Mutating an antibody Fv against ThiS

The target was the thiamine biosynthesis protein ThiS from Saganbacteria, possibly one domain of it: MKIIVNGKEYQFEKELTVFTLLQYFNLNPYRIVVQINESEVVPKESFQKYKVKNGDRVEFVKFMAGG

The starting binder was this antibody Fv: VH: QVQLVQSGAEVKKPGSSVKVSCKASGGNFKRMIISWVRQAPGQGLEWMGWILVRLNYTNYAQKFQGRVIITADESSNTAYMELNSLKSEDTAVYYCAKRSVVFVGGEDPGEDGDSMIWGQGTMVTVSS VL: DIVLTQTPLSLPVSLGDQASISCRSSQSLDDDDGDTYLHWYLQKPGQSPKLLIYKVSNRASGVPDRFSGSGSGTDFTLKISRVEAEDLGVYFCSQIDEHLRITFGAGTKLELK

Structure prediction before any mutation:
Amino acid sequence: MKIIVNGKEYQFEKELTVFTLLQYFNLNPYRIVVQINESEVVPKESFQKYKVKNGDRVEFVKFMAGG
Amino acid sequence: QVQLVQSGAEVKKPGSSVKVSCKASGGNFKRMIISWVRQAPGQGLEWMGWILVRLNYTNYAQKFQGRVIITADESSNTAYMELNSLKSEDTAVYYCAKRSVVFVGGEDPGEDGDSMIWGQGTMVTVSS
Amino acid sequence: DIVLTQTPLSLPVSLGDQASISCRSSQSLDDDDGDTYLHWYLQKPGQSPKLLIYKVSNRASGVPDRFSGSGSGTDFTLKISRVEAEDLGVYFCSQIDEHLRITFGAGTKLELK
């Protein structure tokens, strides 16, 4: 499965949910915005259920911890 | 260094609308969250909402849902806050403020430690 | 929404005093990533607010060592070890919740006796 995360291509051998993709990046789901294909924002409650599809364009945006 | 410059003071009649602009210079506007916070005379700070510019995604405080519209124009590095159906209690200084975000997964700029930067404020007076 | 309660609302001091300001949240601000998005701002008269402390205890750039923040869960404190004239103004605590909504405390006015 190939996806684009924040403009960079990634390849995974199995299908992922948004939650498992966050785990791949070692991210806690707290205070993260996830947008799929430049339109759909995935609510936090759906992270574990939302299946990422081949060719999906995913934006992960974490609120700035500093400053 | 980032600066936020807001549009000038406005005097409005009840029932009308106001649109305040917030122009960013320096930094990367696309990677910003622009928040709008107001302060009535002698009162505390009240968050109205924010826009995550790159995603064109907004989040509004419950109190302002249905009355506030926050937008951003990347070509001019300008965010806007429009407040409709104005009442006298909407008389306040309106601030924009920015914080950068991290786009995870290919770029890791690290936490840059930038202070949250505030605009100079825009006085909006609502009176007959 | 998470309510932040600041005490006291007014804190009269003499220069050189130690000052302590409390911020209590209506629910725990601890989260799974080990970060607590509890921030402190100072608004001097006629000025915009400025970030003072972020994530409980981290001083923003240019903030002197006499400012310190502490706390966890629902109970947070800002301390000033030796108040100077430039420290006078209104202090606000702020938080960002799990739905990315922001709230502020009502403010604490630090003023001369």

The site comprised a strand surface around Val33, Gln35, Glu59 and Val61, a loop from Asn28 to Arg31, and the tail from Phe63 to Gly67. Numbering runs sequentially along each chain; binder residues are marked VH or VL, and all others are the target's. Nothing was assayed, so every structure and binding effect here is a model's prediction. Each round was compared with the incumbent, the best design so far.

Round 1 combined VH Val102 to Glu with VL Tyr37 to Trp, and predicted binding improved. In CDR-L1, the larger ring kept Arg31 and Ala65 and also reached Phe63 and Met64. VH Glu102 lost packing on Met64 but retained the backbone hydrogen bond to Lys62, while VH Arg99 gained bonds to the tail's backbone. Both mutations were carried forward.

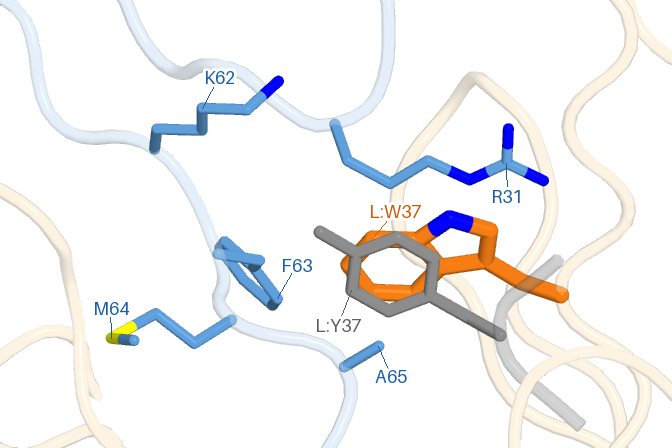
VL Tyr37 to Trp beside Arg31 and Phe63 to Ala65, with the old side chain gray, the new one orange and target residues blue. The close-ups each come from a single predicted structure, whose polar contacts are dashed; the text counts only contacts that most of the models share.

In round 2, VH Arg99 to Gln and VL Ile96 to Phe left predicted binding unchanged. The shorter glutamine in CDR-H3 lost the bonds to Met64 and Ala65, while the phenylalanine added packing on Arg31 and Phe63. Loss and gain may have cancelled, and the incumbent stayed.

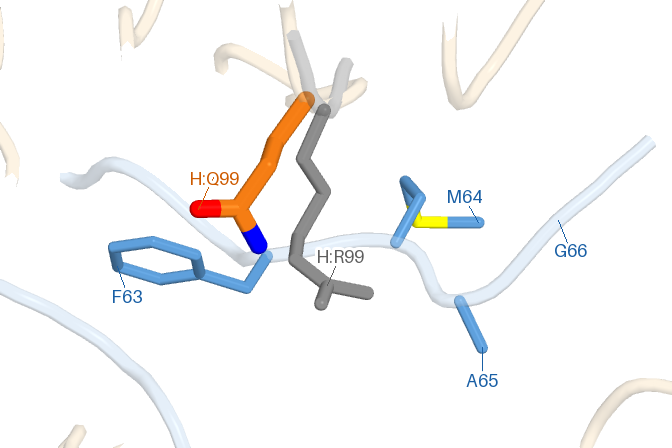
VH Arg99 to Gln beside Phe63 to Gly66.

Round 3 brought VH Leu52 to Ile, VH Glu102 to Gly and VL Glu98 to Val, together predicted to stabilize the complex. In CDR-H2, the isoleucine added Phe63 to its hydrophobic contacts with Val33 and Val61. The glycine still bonded to Lys62, which required only backbone, and the valine kept Tyr30 but gave up a salt bridge to Lys44. All three were kept.

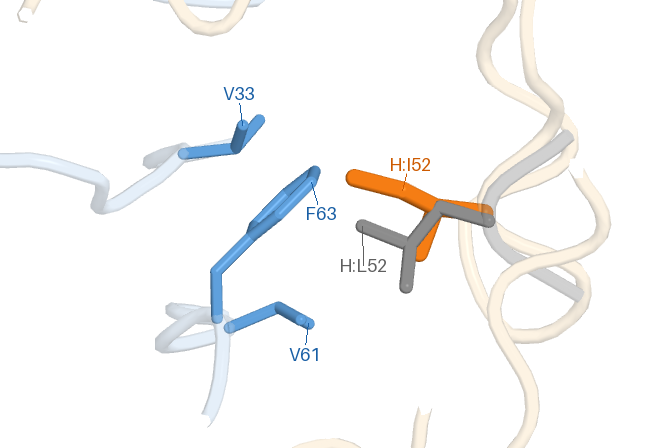
VH Leu52 to Ile beside Val33, Val61 and Phe63.

Round 4, VH Ile33 to Tyr with VL Trp37 to Phe, was predicted to be very harmful. The tyrosine in CDR-H1 still touched Phe63, but VL Phe37 did not, and VH Arg99 lost both Phe63 and its bond to Met64. Resizing two neighbors of Phe63 probably disturbed their shared pocket.

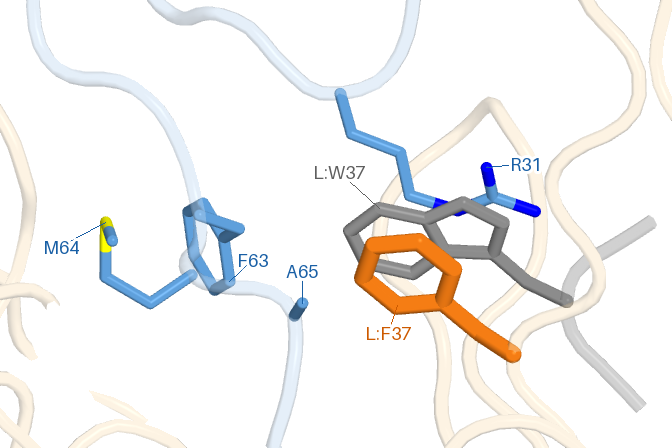
VL Trp37 to Phe beside Arg31 and Phe63 to Ala65.

With VH Val104 to Trp and VL Trp37 to Tyr in round 5, predicted binding was reduced. The new CDR-H3 tryptophan added packing on Phe25 and Lys62, but the tyrosine surrendered Phe63 and Met64. Extra contact in one place apparently did not repay the loss at the tail.

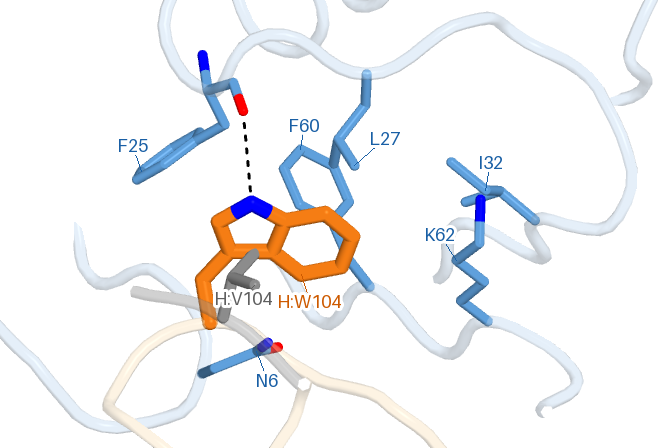
VH Val104 to Trp beside Phe25, Leu27, Phe60 and Lys62.

Round 6 tried VH Gly102 to Leu, VH Asp112 to Val and VL Ile96 to Ala, and was predicted to be harmful. The leucine packed on Met64, the valine made no lasting contact, and the alanine preserved a backbone bond to Arg31. VH Arg99 lost its hold on Phe63 and Met64, a possible indirect cost.

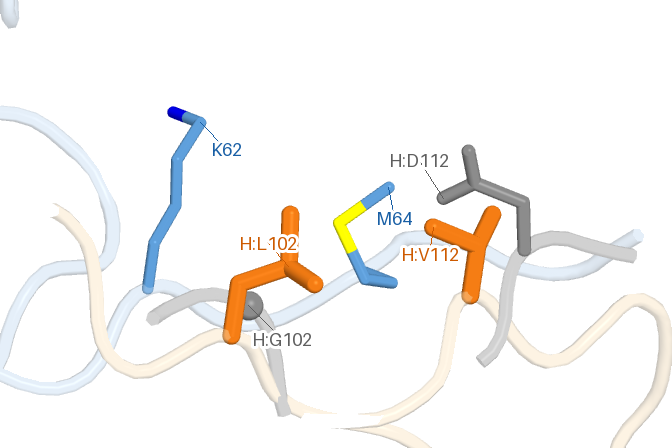
VH Gly102 to Leu and VH Asp112 to Val beside Lys62 and Met64.

In round 7, VH Arg54 to Tyr, VH Gly102 to Glu and VL His99 to Tyr were predicted to destabilize the complex. The glutamate picked up Met64 and VL Tyr99 picked up Lys44. VH Tyr54, however, replaced a salt bridge to Glu59 with a neutral hydrogen bond and packing, suggesting that the charge pairing mattered.

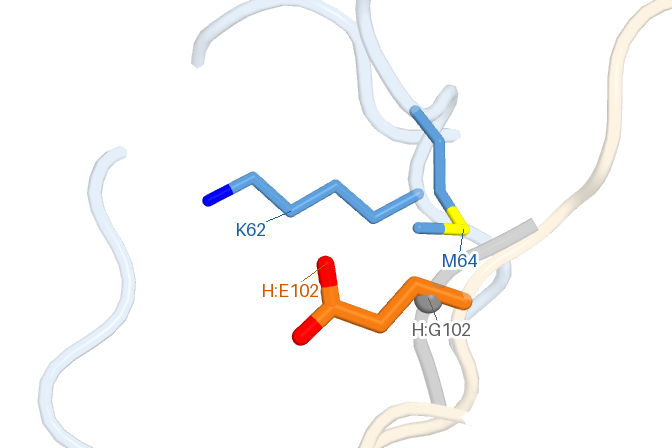
VH Gly102 to Glu beside Lys62 and Met64.

Round 8 made VH Val104 to Leu, VH Gly113 to Ser and VL Trp37 to Glu, and predicted binding fell. The leucine slipped off Leu27 and Phe60, and the serine stayed clear of the target. The glutamate retained only Arg31, plausibly because a small charged group could not cover the nonpolar tail.

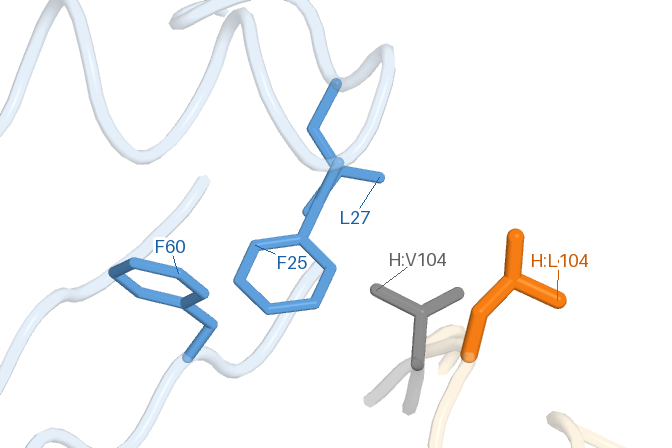
VH Val104 to Leu beside Phe25, Leu27 and Phe60.

Round 9, with VH Gly105 to Lys, VH Gly113 to Ser and VL Val98 to Ile, was predicted to be harmless but no advance. The lysine and serine only grazed the target, and the isoleucine packed on Tyr30 as valine had. Despite a new salt bridge from VH Glu107 to Lys8, the incumbent remained.

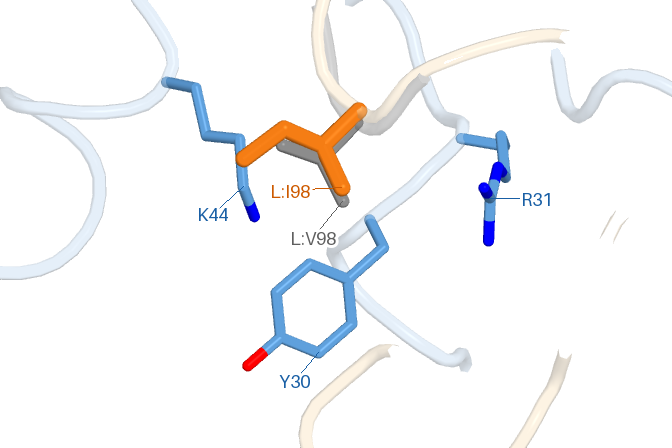
VL Val98 to Ile beside Tyr30, Arg31 and Lys44.

Round 10 paired VL Asp33 to Glu with VL His99 to Tyr and was predicted to be helpful. Where aspartate had brushed the target loop, the longer glutamate packed along Asn28, Pro29 and Tyr30. VL Asp31 gained a bond to Asn28 and VL Asp97 one to Arg31. The tyrosine made only glancing contact, so the loop seemed the likelier source of the gain. Both entered the incumbent.

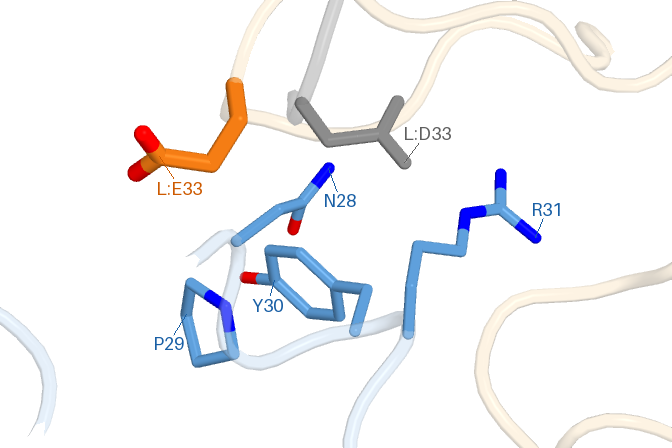
VL Asp33 to Glu beside Asn28 to Arg31.

In round 11, VH Ser100 to Gly and VL Asp35 to Phe reduced predicted binding. The glycine kept its backbone bond to Met64. The phenylalanine could not replace aspartate's hydrogen bond to Asn28, and VL Asp31 lost its own, suggesting a loosened polar network.

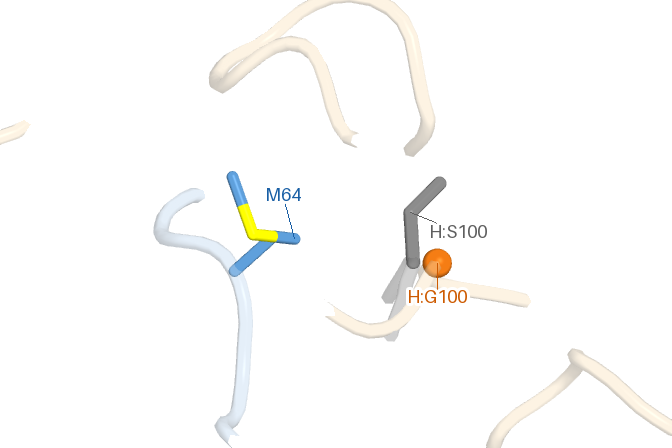
VH Ser100 to Gly beside Met64.

Round 12, VH Ile52 to Leu with VL Trp37 to Leu, was predicted to destabilize the complex severely. Both positions lost Phe63, VL Leu37 also lost Met64 and Ala65, and the backbone bond from VH Ser100 to Met64 disappeared. The tail again appeared to need a broad ring beside it.

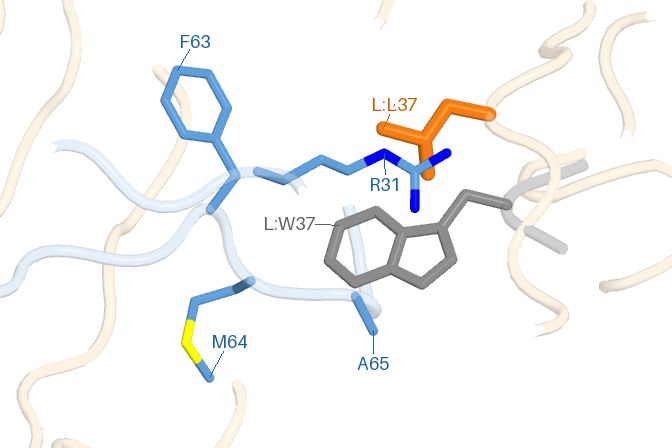
VL Trp37 to Leu beside Arg31 and Phe63 to Ala65.

Round 13 combined VH Phe103 to Leu, VH Gly106 to Ser, VH Asp114 to Asn and VL Glu33 to Leu, and predicted binding improved. VH Leu103 still packed on Asn6, and VL Leu33 kept Asn28 and Tyr30 but not Pro29. The serine and asparagine had little or no contact, while VH Asp108 gained Met64. These small shifts did not clearly explain the result. All four were adopted.

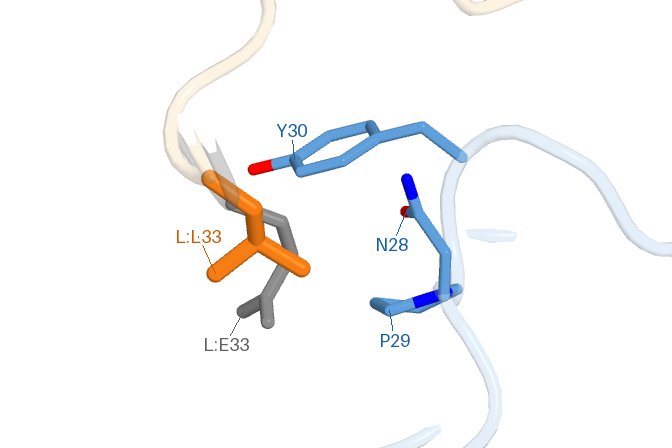
VL Glu33 to Leu beside Asn28, Pro29 and Tyr30.

In round 14, VH Leu55 to Phe and VL Asp31 to Ser were predicted to be very harmful. The ring covered the same strand surface but lost the backbone bond to Gln35. The serine lost the Asn28 bond and Arg31 salt bridge; VL Asp35 took these over, apparently without making up the damage.

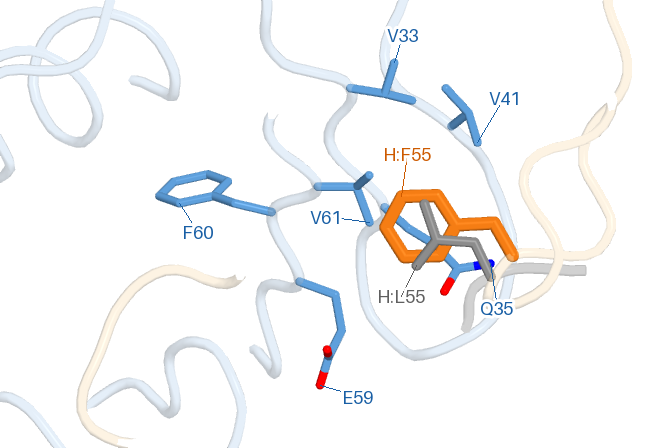
VH Leu55 to Phe beside Val33, Gln35, Glu59 and Val61.

Round 15 tried VH Arg54 to Gln with VH Leu55 to Met, and predicted binding dropped sharply. Methionine preserved leucine's contacts, but glutamine traded the Glu59 salt bridge for packing on Val61. CDR-H3 also lost contacts with Val5, Asn6 and Lys8. As in round 7, the missing charge was a plausible cause.

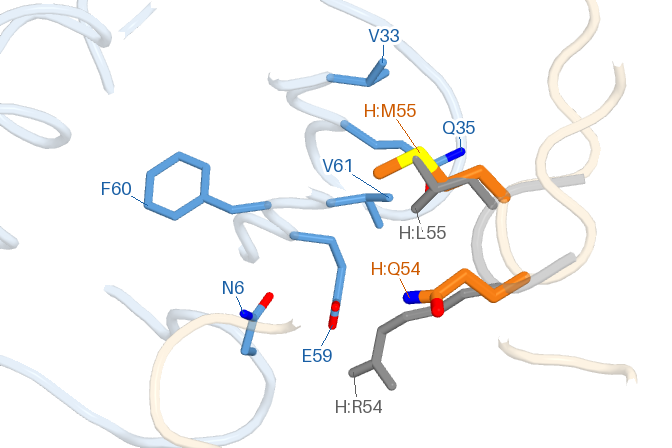
VH Leu55 to Met and VH Arg54 to Gln beside Val33, Gln35, Glu59 and Val61.

Round 16, VH Ile33 to Leu with VH Leu55 to Phe, was predicted to destabilize the complex. Phenylalanine again forfeited the Gln35 bond. The leucine kept Phe63, but VH Ile52 and VH Arg99 lost it, hinting that even an isomer could upset this pocket.

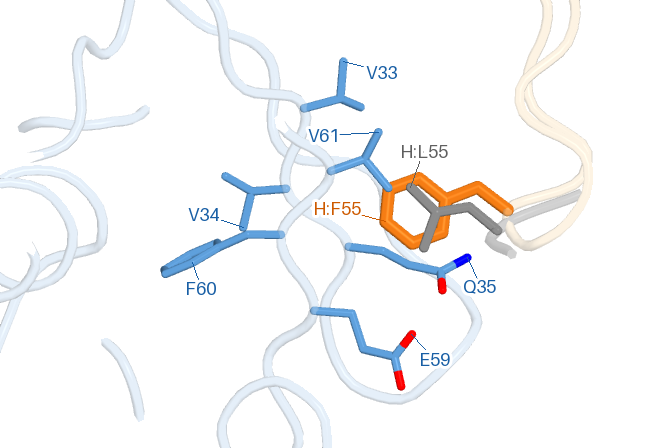
VH Leu55 to Phe beside Val33, Gln35, Glu59 and Val61.

With VH Ile33 to Val, VH Arg99 to Gln and VH Val101 to Ile in round 17, predicted binding was greatly reduced. The valine and isoleucine kept Phe63 and Val61, respectively. Glutamine bonded to Met64 but lost arginine's packing along the tail and its bond to Gly67, and VH Asp108 lost a salt bridge to Lys62.

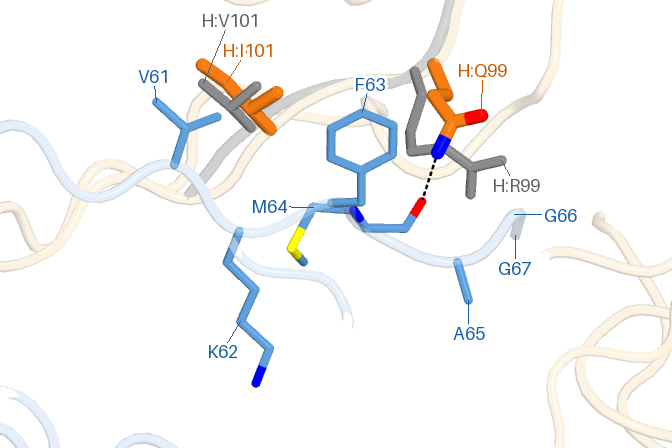
VH Arg99 to Gln and VH Val101 to Ile beside Val61 to Gly67.

Round 18 made VH Arg99 to Gln, VH Gly102 to Thr, VL Leu33 to Asp and VL Ile96 to Glu, and was predicted to be very harmful. The threonine added Met64 packing, the aspartate bonded to Asn28, and the glutamate kept the backbone bond to Arg31. Glutamine held only Phe63. Losing arginine's reach may have been costly here and in round 17 because nothing compensated, as VL Phe96 perhaps had in round 2.

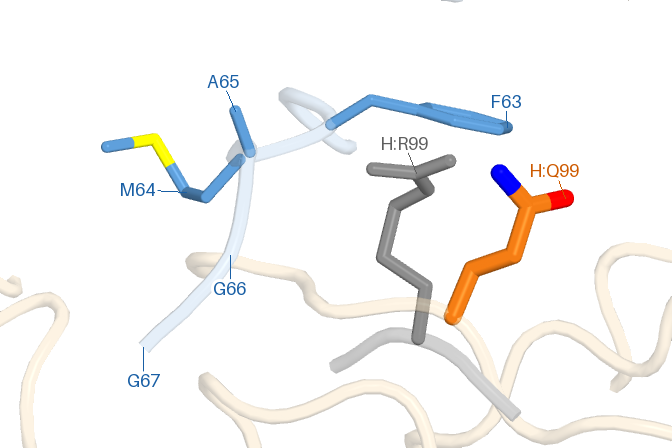
VH Arg99 to Gln beside Phe63 to Gly67.

The best design was the incumbent from round 13, with a confidently modelled interface and predicted binding far better than the start: VH: QVQLVQSGAEVKKPGSSVKVSCKASGGNFKRMIISWVRQAPGQGLEWMGWIIVRLNYTNYAQKFQGRVIITADESSNTAYMELNSLKSEDTAVYYCAKRSVGLVGSEDPGEDGNSMIWGQGTMVTVSS VL: DIVLTQTPLSLPVSLGDQASISCRSSQSLDDDLGDTWLHWYLQKPGQSPKLLIYKVSNRASGVPDRFSGSGSGTDFTLKISRVEAEDLGVYFCSQIDVYLRITFGAGTKLELK

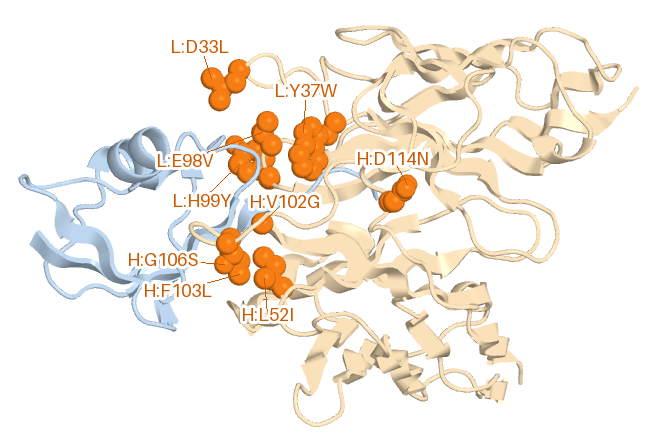
The final complex, with the target pale blue, the binder pale orange and side chains that differ from the start as orange spheres.

Because mutations always came in groups, single-position lessons remain inferences. The predictions favor enclosing Phe63 with VH Ile33, VH Trp50, VH Ile52, VL Trp37 and VL Leu100, while the long VH Arg99 bonds to the tail's backbone. They favor aliphatic VH Leu55 on the strand surface, compact VH Val104 near Phe60, and complementary charges, with VH Arg54 facing Glu59 and VL Asp31 facing Arg31. VH Gly102 needs only its backbone to pair with Lys62, and a longer side chain at VL position 33, glutamate or leucine, suits Asn28 and Tyr30. The predictions argue against shrinking VL Trp37, reshaping VH Ile33, placing a ring at VH position 55, or removing the charges that face Glu59 and Arg31.